# Minibinder against a Prevotellaceae Ig-like domain protein

The target was a bacterial Ig-like domain-containing protein from Prevotellaceae.

Target sequence: MIACLLFLSCSVGDKSNSQVTEASALTSNVQENKSEQETKTAKEDNSVQGNLGLELSQTHFTGKPQVVTLTITNNSPWTCIVGYDYFIEKENKGWKKIPLKNAAFIEIGLGIRPNTARKFQIDLGNVRQKYTKGTYRIGKKMRIETTEGYRDTTGYCSFNVL

Starting binder: MAKAYPYNFDPKKNILNAKVKYELDEKKKTVDVKAILNGDKLEIELINSKLSKKTKKKIKKSVKKQLKQVIEHILEDLKQ

Folding the sequences together gives this model.
């Protein structure tokens, strides 16, 4: 049966904004699947903590990055709620946020059930500055609905501009 | 820059209703829109607006991609 999006009247209408945006950054993303090298421990963390996998349709760009597909795969036993918002950071002595041209994201929460995936189109050109050579990442805030309550986290996936 | 606030989806007609907040002449305004996905083409109608053709086009362009993606996600869920 079809899920929570059918109740968008509630999440889209009078109070929709709050539901989606309540996911605040948190403890780590799920431990690690991210970025840097953490992947060394990611397998156990994913299976134990119910982490999420983030993949981009393209991770290497020789020119200006454009629209990519982000696939979020839920390998946890819980439903994950994710919105349309994202942020982009460049690695330069730590991760530095890049201002977006349009940050007026529609505030709707989308459920991703256990063992399913959902795809998002992200326009990497939605930035106020030119891309220079380097390593970048997309960050996505997510909320996991566990039996003990909600757990907020941020997942990342990286790309390179050559 | 315009921001859309969807509030209802009619699954029989594939119509997404949203309020769109935009700025015109330094004033914040709201217009109701209907977004209808027919095949892969999104049509956006601004309801009861007396905006110029140029302003309507600018508003539609600002929200079109996001509204299309919302409808596509809703339809994915309905196929489950």
């Amino acid at each position: 049966m079809i899920a929570c999006l059918l109740f968008l009247s509630c999440s889209v209408g009078d109070k929709s904004n709050s539901q989606v945006t309540e996911a605040s950054a948190l403890t780590s993303n799920v431990q690690e699947n991210k970025s840097e090298q953490e992947t060394k421990t990611a397998k156990e963390d994913n299976s134990v903590q119910g982490n999420l996998g983030l993949e981009l349709s393209q991770t290497h760009f020789t020119g200006k990055p454009q629209v990519v597909t982000l696939t979020i795969t839920n390998n946890s036993p819980w439903t994950c709620i994710v919105g349309y918002d994202y942020f982009i950071e460049k690695e330069n002595k730590g991760w530095k946020k890049i201002p977006l041209k349009n940050a007026a994201f529609i505030e709707i929460g989308l459920g991703i059930r256990p063992n399913t995936a959902r795809k998002f189109q992200i326009d990497l050109g939605n930035v106020r500055q030119k891309y220079t050579k380097g390593t970048y990442r997309i960050g996505k805030k997510m909320r996991i609905e566990t039996t003990e309550g909600y757990r907020d986290t941020t997942g990342y996936c990286s790309f390179n501009v050559l | 820059m315009a921001k859309a606030y969807p509030y209802n989806f009619d699954p029989k007609k594939n119509i997404l209703n949203a309020k769109v907040k935009y700025e015109l002449d330094e004033k914040k305004k709201t217009v109701d829109v209907k977004a209808i996905l027919n095949g892969d083409k999104l049509e956006i109608e601004l309801i009861n607006s007396k905006l110029s053709k140029k302003t309507k086009k600018k508003i539609k362009k600002s929200v079109k991609k996001q509204l299309k993606q919302v409808i596509e996600h809703i339809l994915e869920d309905l196929k489950q």

Every structure and binding effect described here was computed, not measured.

## The first strand and the helix

The first variant paired K3G with Q66P. Binder K3, in the first strand, had packed on target A104 and formed a salt bridge with E107, while Q66, in the helix, had hydrogen-bonded to the backbone of target A104 and I106. With both replacements, predicted binding held steady. The binder sat differently, with G3 making no lasting contact and P66 resting on I106. Neither side chain can donate a hydrogen bond, so the lost polar contacts seemed dispensable in that arrangement. The starting design remained the parent, the best design so far.

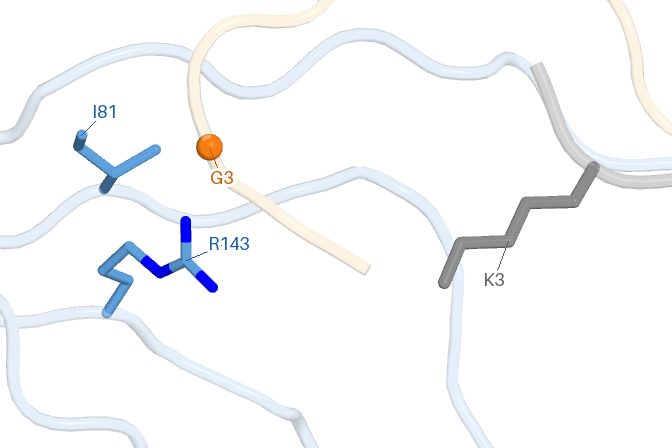
K3G near target I81 and R143, with the parent laid onto the new pose; close-ups show old side chains gray, new ones orange and target residues blue. Each close-up shows one of several predicted models, with close polar atoms joined by dashes; the text follows the consensus of the predictions, so the two can differ.

Next came Y7L with D77L. Binder Y7 had no stable contact, whereas D77 had lain against target L5 and paired with R118. In silico, this looked like a downgrade. The binder docked another way, L7 grazing target I108 and L77 grazing C10. Leucine cannot form a salt bridge, which may explain the loss.

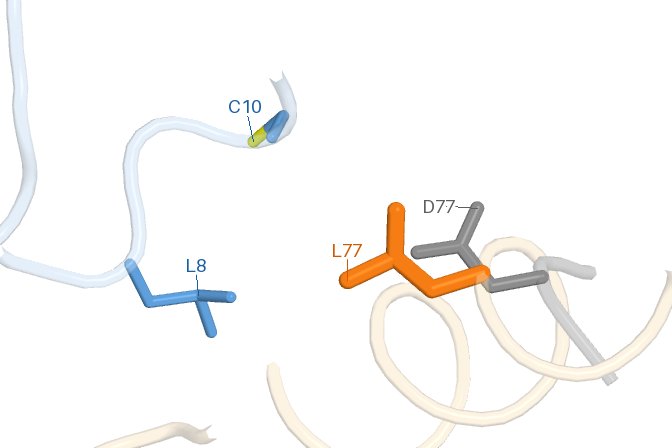
D77L near target L8 and C10, with the parent laid onto the new pose.

N8D changed a binder residue with no steady contact, and D77E lengthened the acid paired with target R118. Binding was expected to fall far below the parent's, and no reliable pose emerged. Keeping the charge at 77 was apparently not enough, although the added acid at 8 could also have mattered.

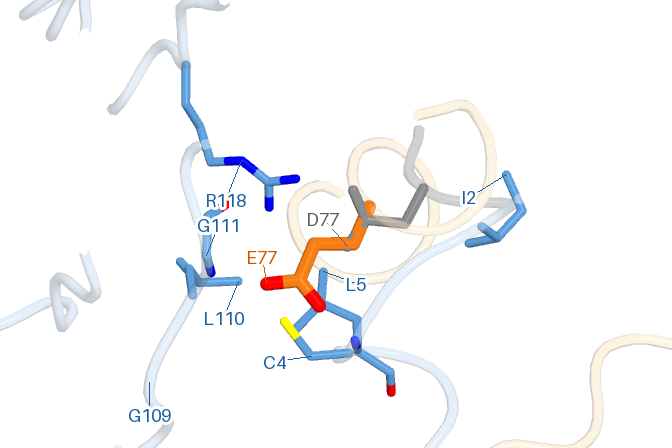
D77E near target L5, L110 and R118, with the variant laid onto the parent's pose.

A2P altered a binder loop residue that brushed target A104, and Q66N shortened the amide bonded to the target backbone. Grafting them onto the parent greatly loosened its predicted grip. P2 lost contact, and N66 touched I106 without the hydrogen bonds, perhaps for lack of reach. As the binder shifted, its E76 paired with target R118, but its I74 and D77 left target L5. Since proline at 66 had been tolerated, the missing bonds alone did not explain this.

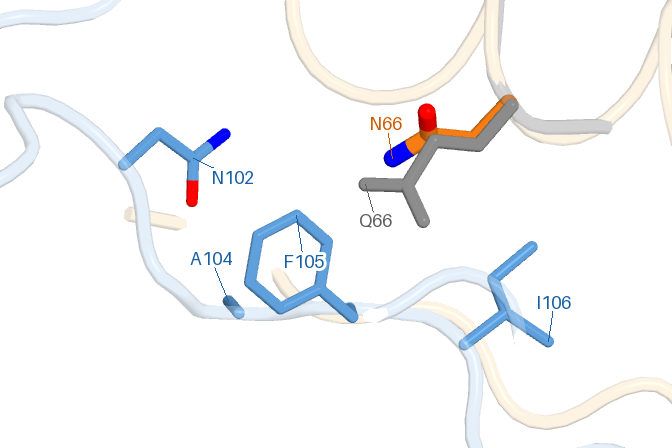
Q66N beside target N102, A104, F105 and I106.

D77L again removed the binder's partner for target R118, this time with K79R at a position lacking steady contact. Predicted recognition of the target was far poorer. The pose changed and neither new residue engaged the target, adding to the suspicion that D77 helped place the helix.

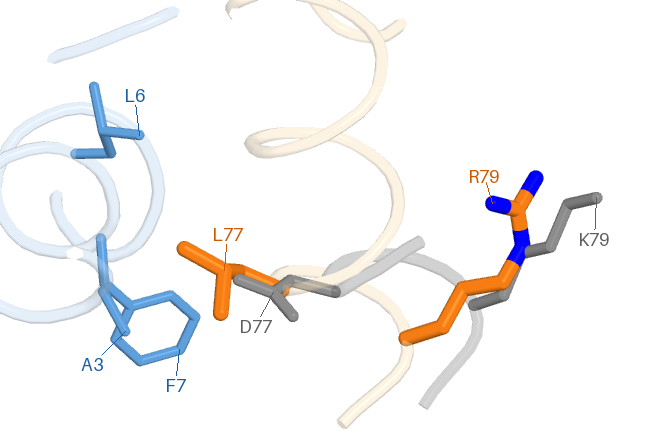
D77L and K79R near target A3, L6 and F7, with the parent laid onto the new pose.

## The helix at position 73

H73V was combined with I74L. Binder H73 had packed among target Y84, L110, R118 and F120, hydrogen-bonding to Y84 and the K119 backbone, and I74 had rested on target L5. Introducing the pair gave much looser predicted binding, with no dependable pose. Valine offers neither a ring nor polar side-chain atoms, a plausible cause, though I74L was not tested separately.

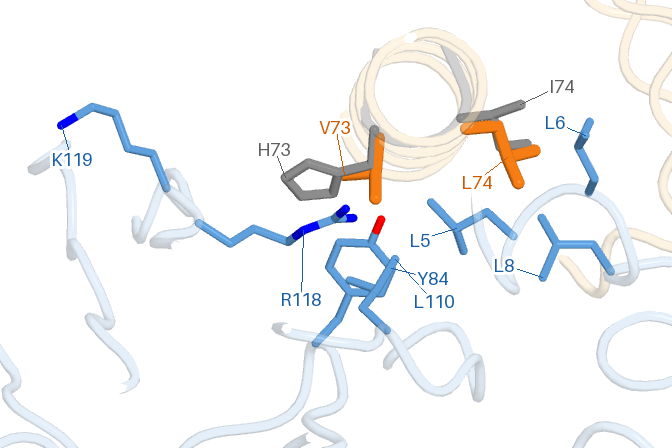
H73V and I74L near target L5, Y84, L110, R118 and K119, with the variant laid onto the parent's pose.

H73Y put a larger ring into the same site by target Y84, and K79H changed a binder residue outside the interface. The computed result was a large downgrade. The binder relocated, leaving Y73 on target C4 and L8 and H79 unengaged. Tyrosine was probably too long to reproduce histidine's hydrogen bonds.

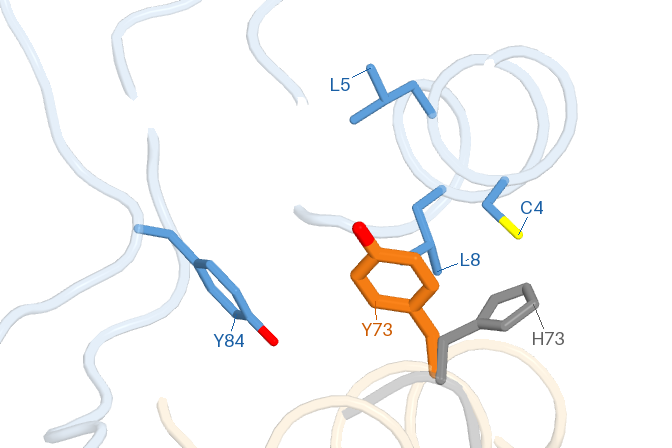
H73Y near target C4, L5, L8 and Y84, with the parent laid onto the new pose.

H73D exchanged the ring beside target Y84 and R118 for an acid, while Q80M changed the binder's free last residue. Binding was expected to drop sharply, and the binder could not be placed with confidence. Even near an arginine, a small acid seemed a poor substitute for a ring that both packed and hydrogen-bonded.

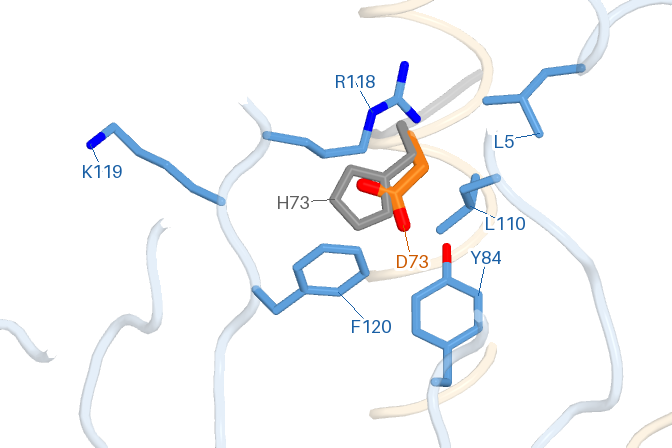
H73D near target Y84, L110, R118, K119 and F120, with the variant laid onto the parent's pose.

## Strand and helix around the target's I106 loop

Q66Y replaced the binder's amide at target A104 and I106, and L78Y replaced a residue skimming target I2. Together they greatly weakened the modelled grip, and no trustworthy pose remained. Tyrosine may have been too bulky against the loop, but the two effects could not be separated.

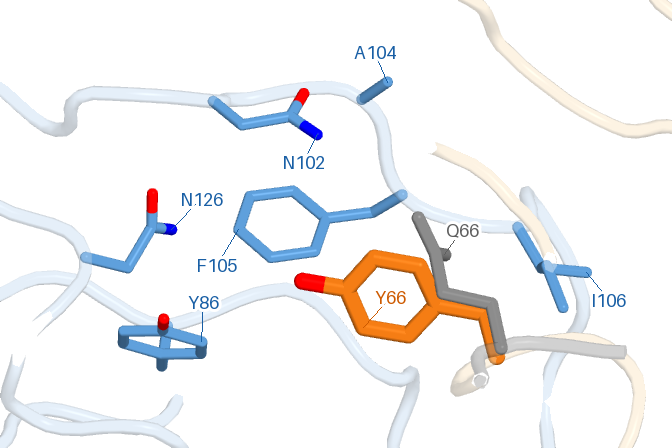
Q66Y near target Y86, N102, A104, F105 and I106.

K3R kept the positive charge that had met target E107, and I74Q made the binder's contact with target L5 polar. Recognition was predicted to be intact. In a different pose, R3 only brushed target G109 and Q74 brushed L110, suggesting that neither original contact was essential.

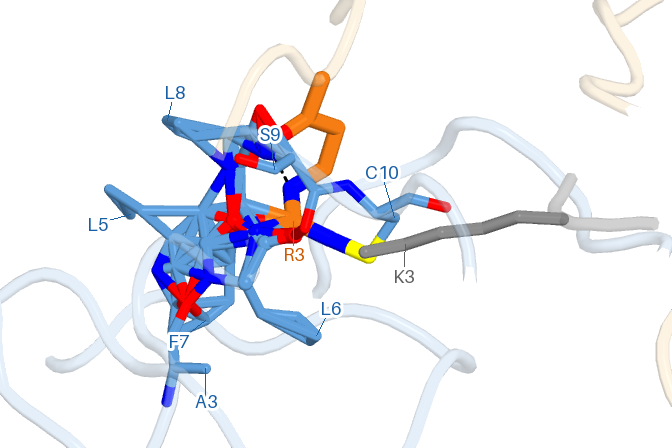
K3R near target residues including A3, L5, F7 and L8, with the parent laid onto the new pose.

A4T and Q66A changed two binder residues that had packed on target I106. With them introduced, computed binding stayed level. The binder repositioned, T4 lightly touching target I81 and E107 through G109, and A66 barely reaching I106. The glutamine's hydrogen bonds again appeared optional.

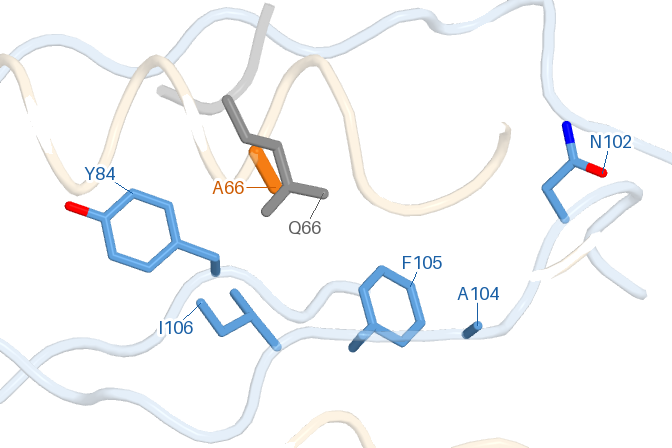
Q66A near target Y84, A104, F105 and I106.

K3R and D77E altered the binder's salt bridges to target E107 and R118 while preserving both charges. In silico, this was a major downgrade, without a credible pose. Because K3R had been tolerated with I74Q, suspicion fell on glutamate, whose extra carbon may have misplaced the acid.

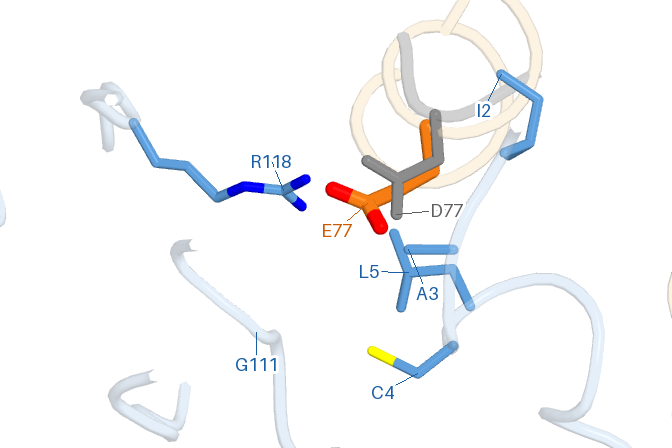
D77E near target I2, L5 and R118, with the variant laid onto the parent's pose.

Q66I made the binder's contact with the target I106 loop nonpolar, alongside K79F away from the interface. Binding was expected to match the parent's. In a new pose, I66 packed on target Y84, F105 and I106, while F79 stayed free. Packing may have offset the lost hydrogen bonds.

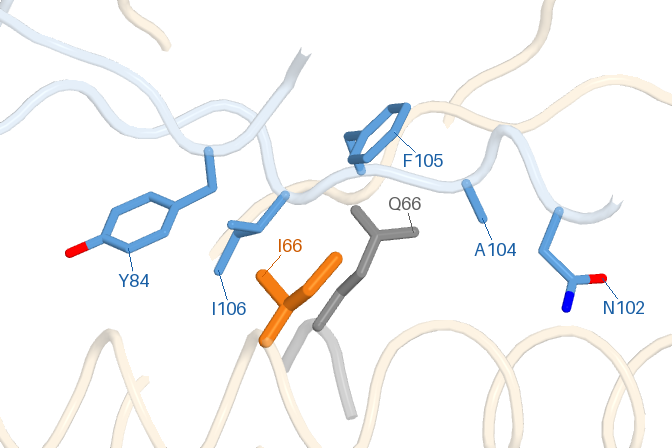
Q66I near target Y84, A104, F105 and I106.

Y7K changed an unengaged binder strand residue, and L78Y revisited the faint contact with target I2. Adding them left the predicted grip about unchanged. The pose differed, and neither held onto the target. This tolerance made Q66Y the likelier cause of the earlier loss with L78Y.

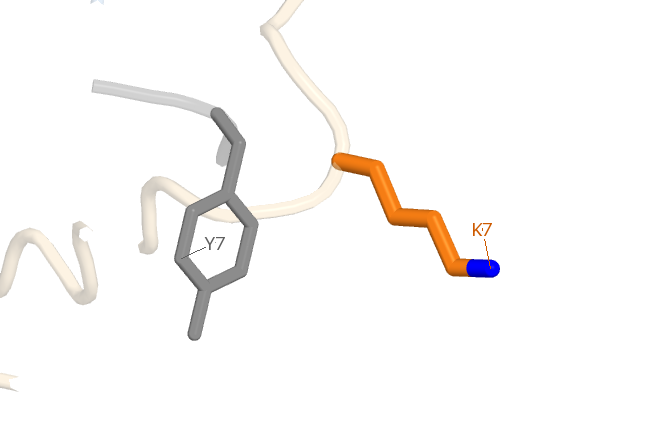
Y7K with the parent laid onto the new pose, and no target residue close enough to draw.

K3R, at the binder's contact with target E107, was paired with H73F, in the site by target Y84. Modelled recognition was much poorer. The binder moved, R3 lost contact and F73 lay on target L5. A ring without histidine's nitrogens apparently could not hold the original site. The parent was still the starting design.

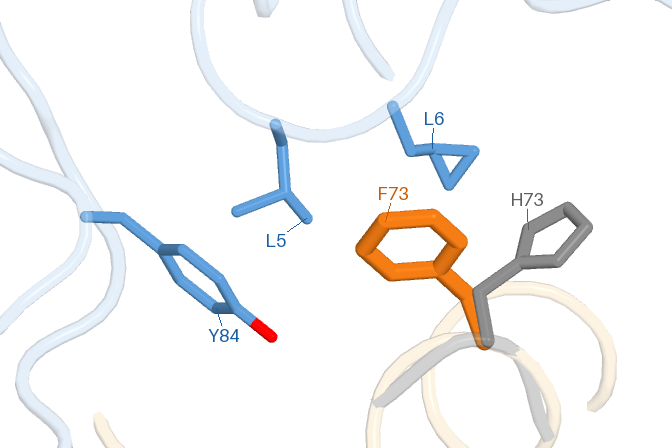
H73F near target L5, L6 and Y84, with the parent laid onto the new pose.

## The helix from position 63 to 70

A2M enlarged the binder residue that brushed target A104, and V63F enlarged one with no steady contact. Introducing both gave tighter predicted binding, and this variant became the parent. M2 packed on A104, and F63 on A104 and F105. With a shift in pose, binder A4 gained a backbone-to-backbone hydrogen bond with target E107, binder Y5 packed on E107, and the binder's S62 backbone bonded to target N102. Binder M1 left N102, and K3 left A104. Covering the loop's nonpolar surface probably helped, though neither replacement could be credited alone.

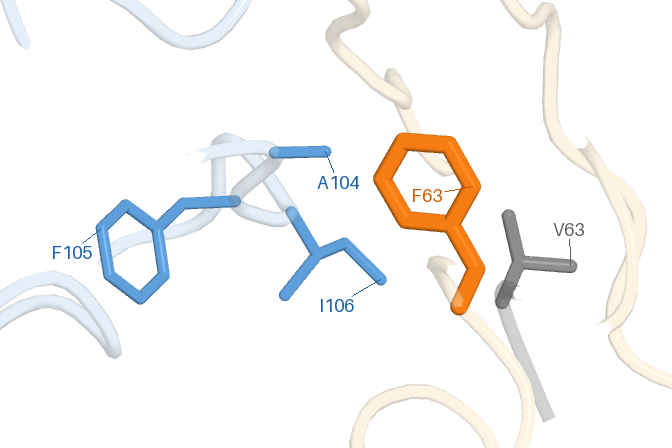
V63F beside target A104, F105 and I106.

L67F and V70L followed on this parent, where binder L67 had packed on target I106, and V70 on Y84, I106 and I108. In silico, the pair looked like an upgrade, and it was kept. Both retained their partners, and the L70 backbone gained a hydrogen bond to Y84. The pose shifted, costing target R118 a hydrogen bond with the binder's H73 backbone and a salt bridge with binder E76. The larger side chains may together have filled this hydrophobic patch more closely.

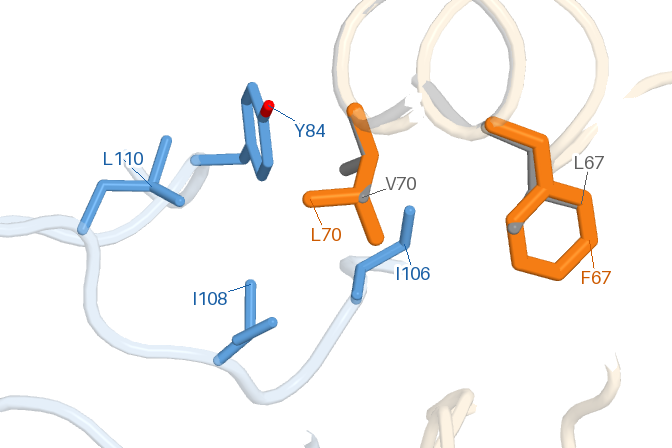
V70L and L67F near target Y84, I106, I108 and L110, with the parent laid onto the new pose.

## What the target wants from a binder

The best design carried A2M, V63F, L67F and V70L. It was predicted to bind better than the start, with a confidently modelled interface.

Final binder: MMKAYPYNFDPKKNILNAKVKYELDEKKKTVDVKAILNGDKLEIELINSKLSKKTKKKIKKSFKKQFKQLIEHILEDLKQ

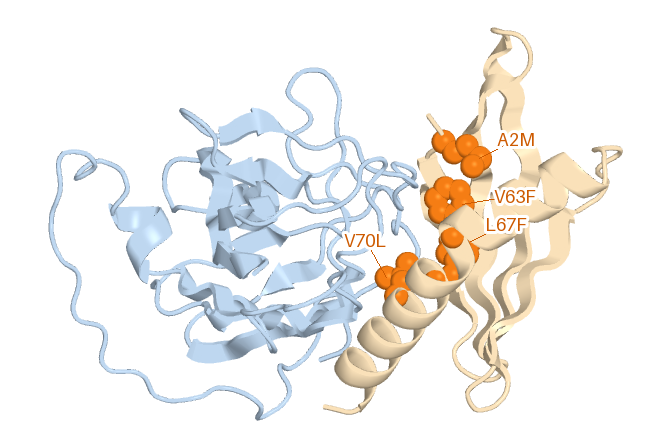
The final complex, with the target pale blue, the binder pale orange and side chains that differ from the start as orange spheres.

The predictions favored sizeable nonpolar side chains at binder positions 2, 63, 67 and 70, covering target A104, F105, I106, I108 and Y84. The binder's first strand ran alongside, with A4 bonding to the backbone of target F105 and E107, and P6 packing on L8, I106 and I108. Binder Q69 also met target Y84, F120 and Q121, but was never varied.

They also favored keeping binder H73, a compact hydrogen-bonding ring among target Y84, L110, R118 and F120, and D77, a short acid facing R118. Every variant that changed either was predicted to bind worse, even with similar side chains, although each carried a second replacement. Binder position 66 was more permissive: variants with proline, alanine or isoleucine held level, while those with asparagine or tyrosine argued for avoiding these two.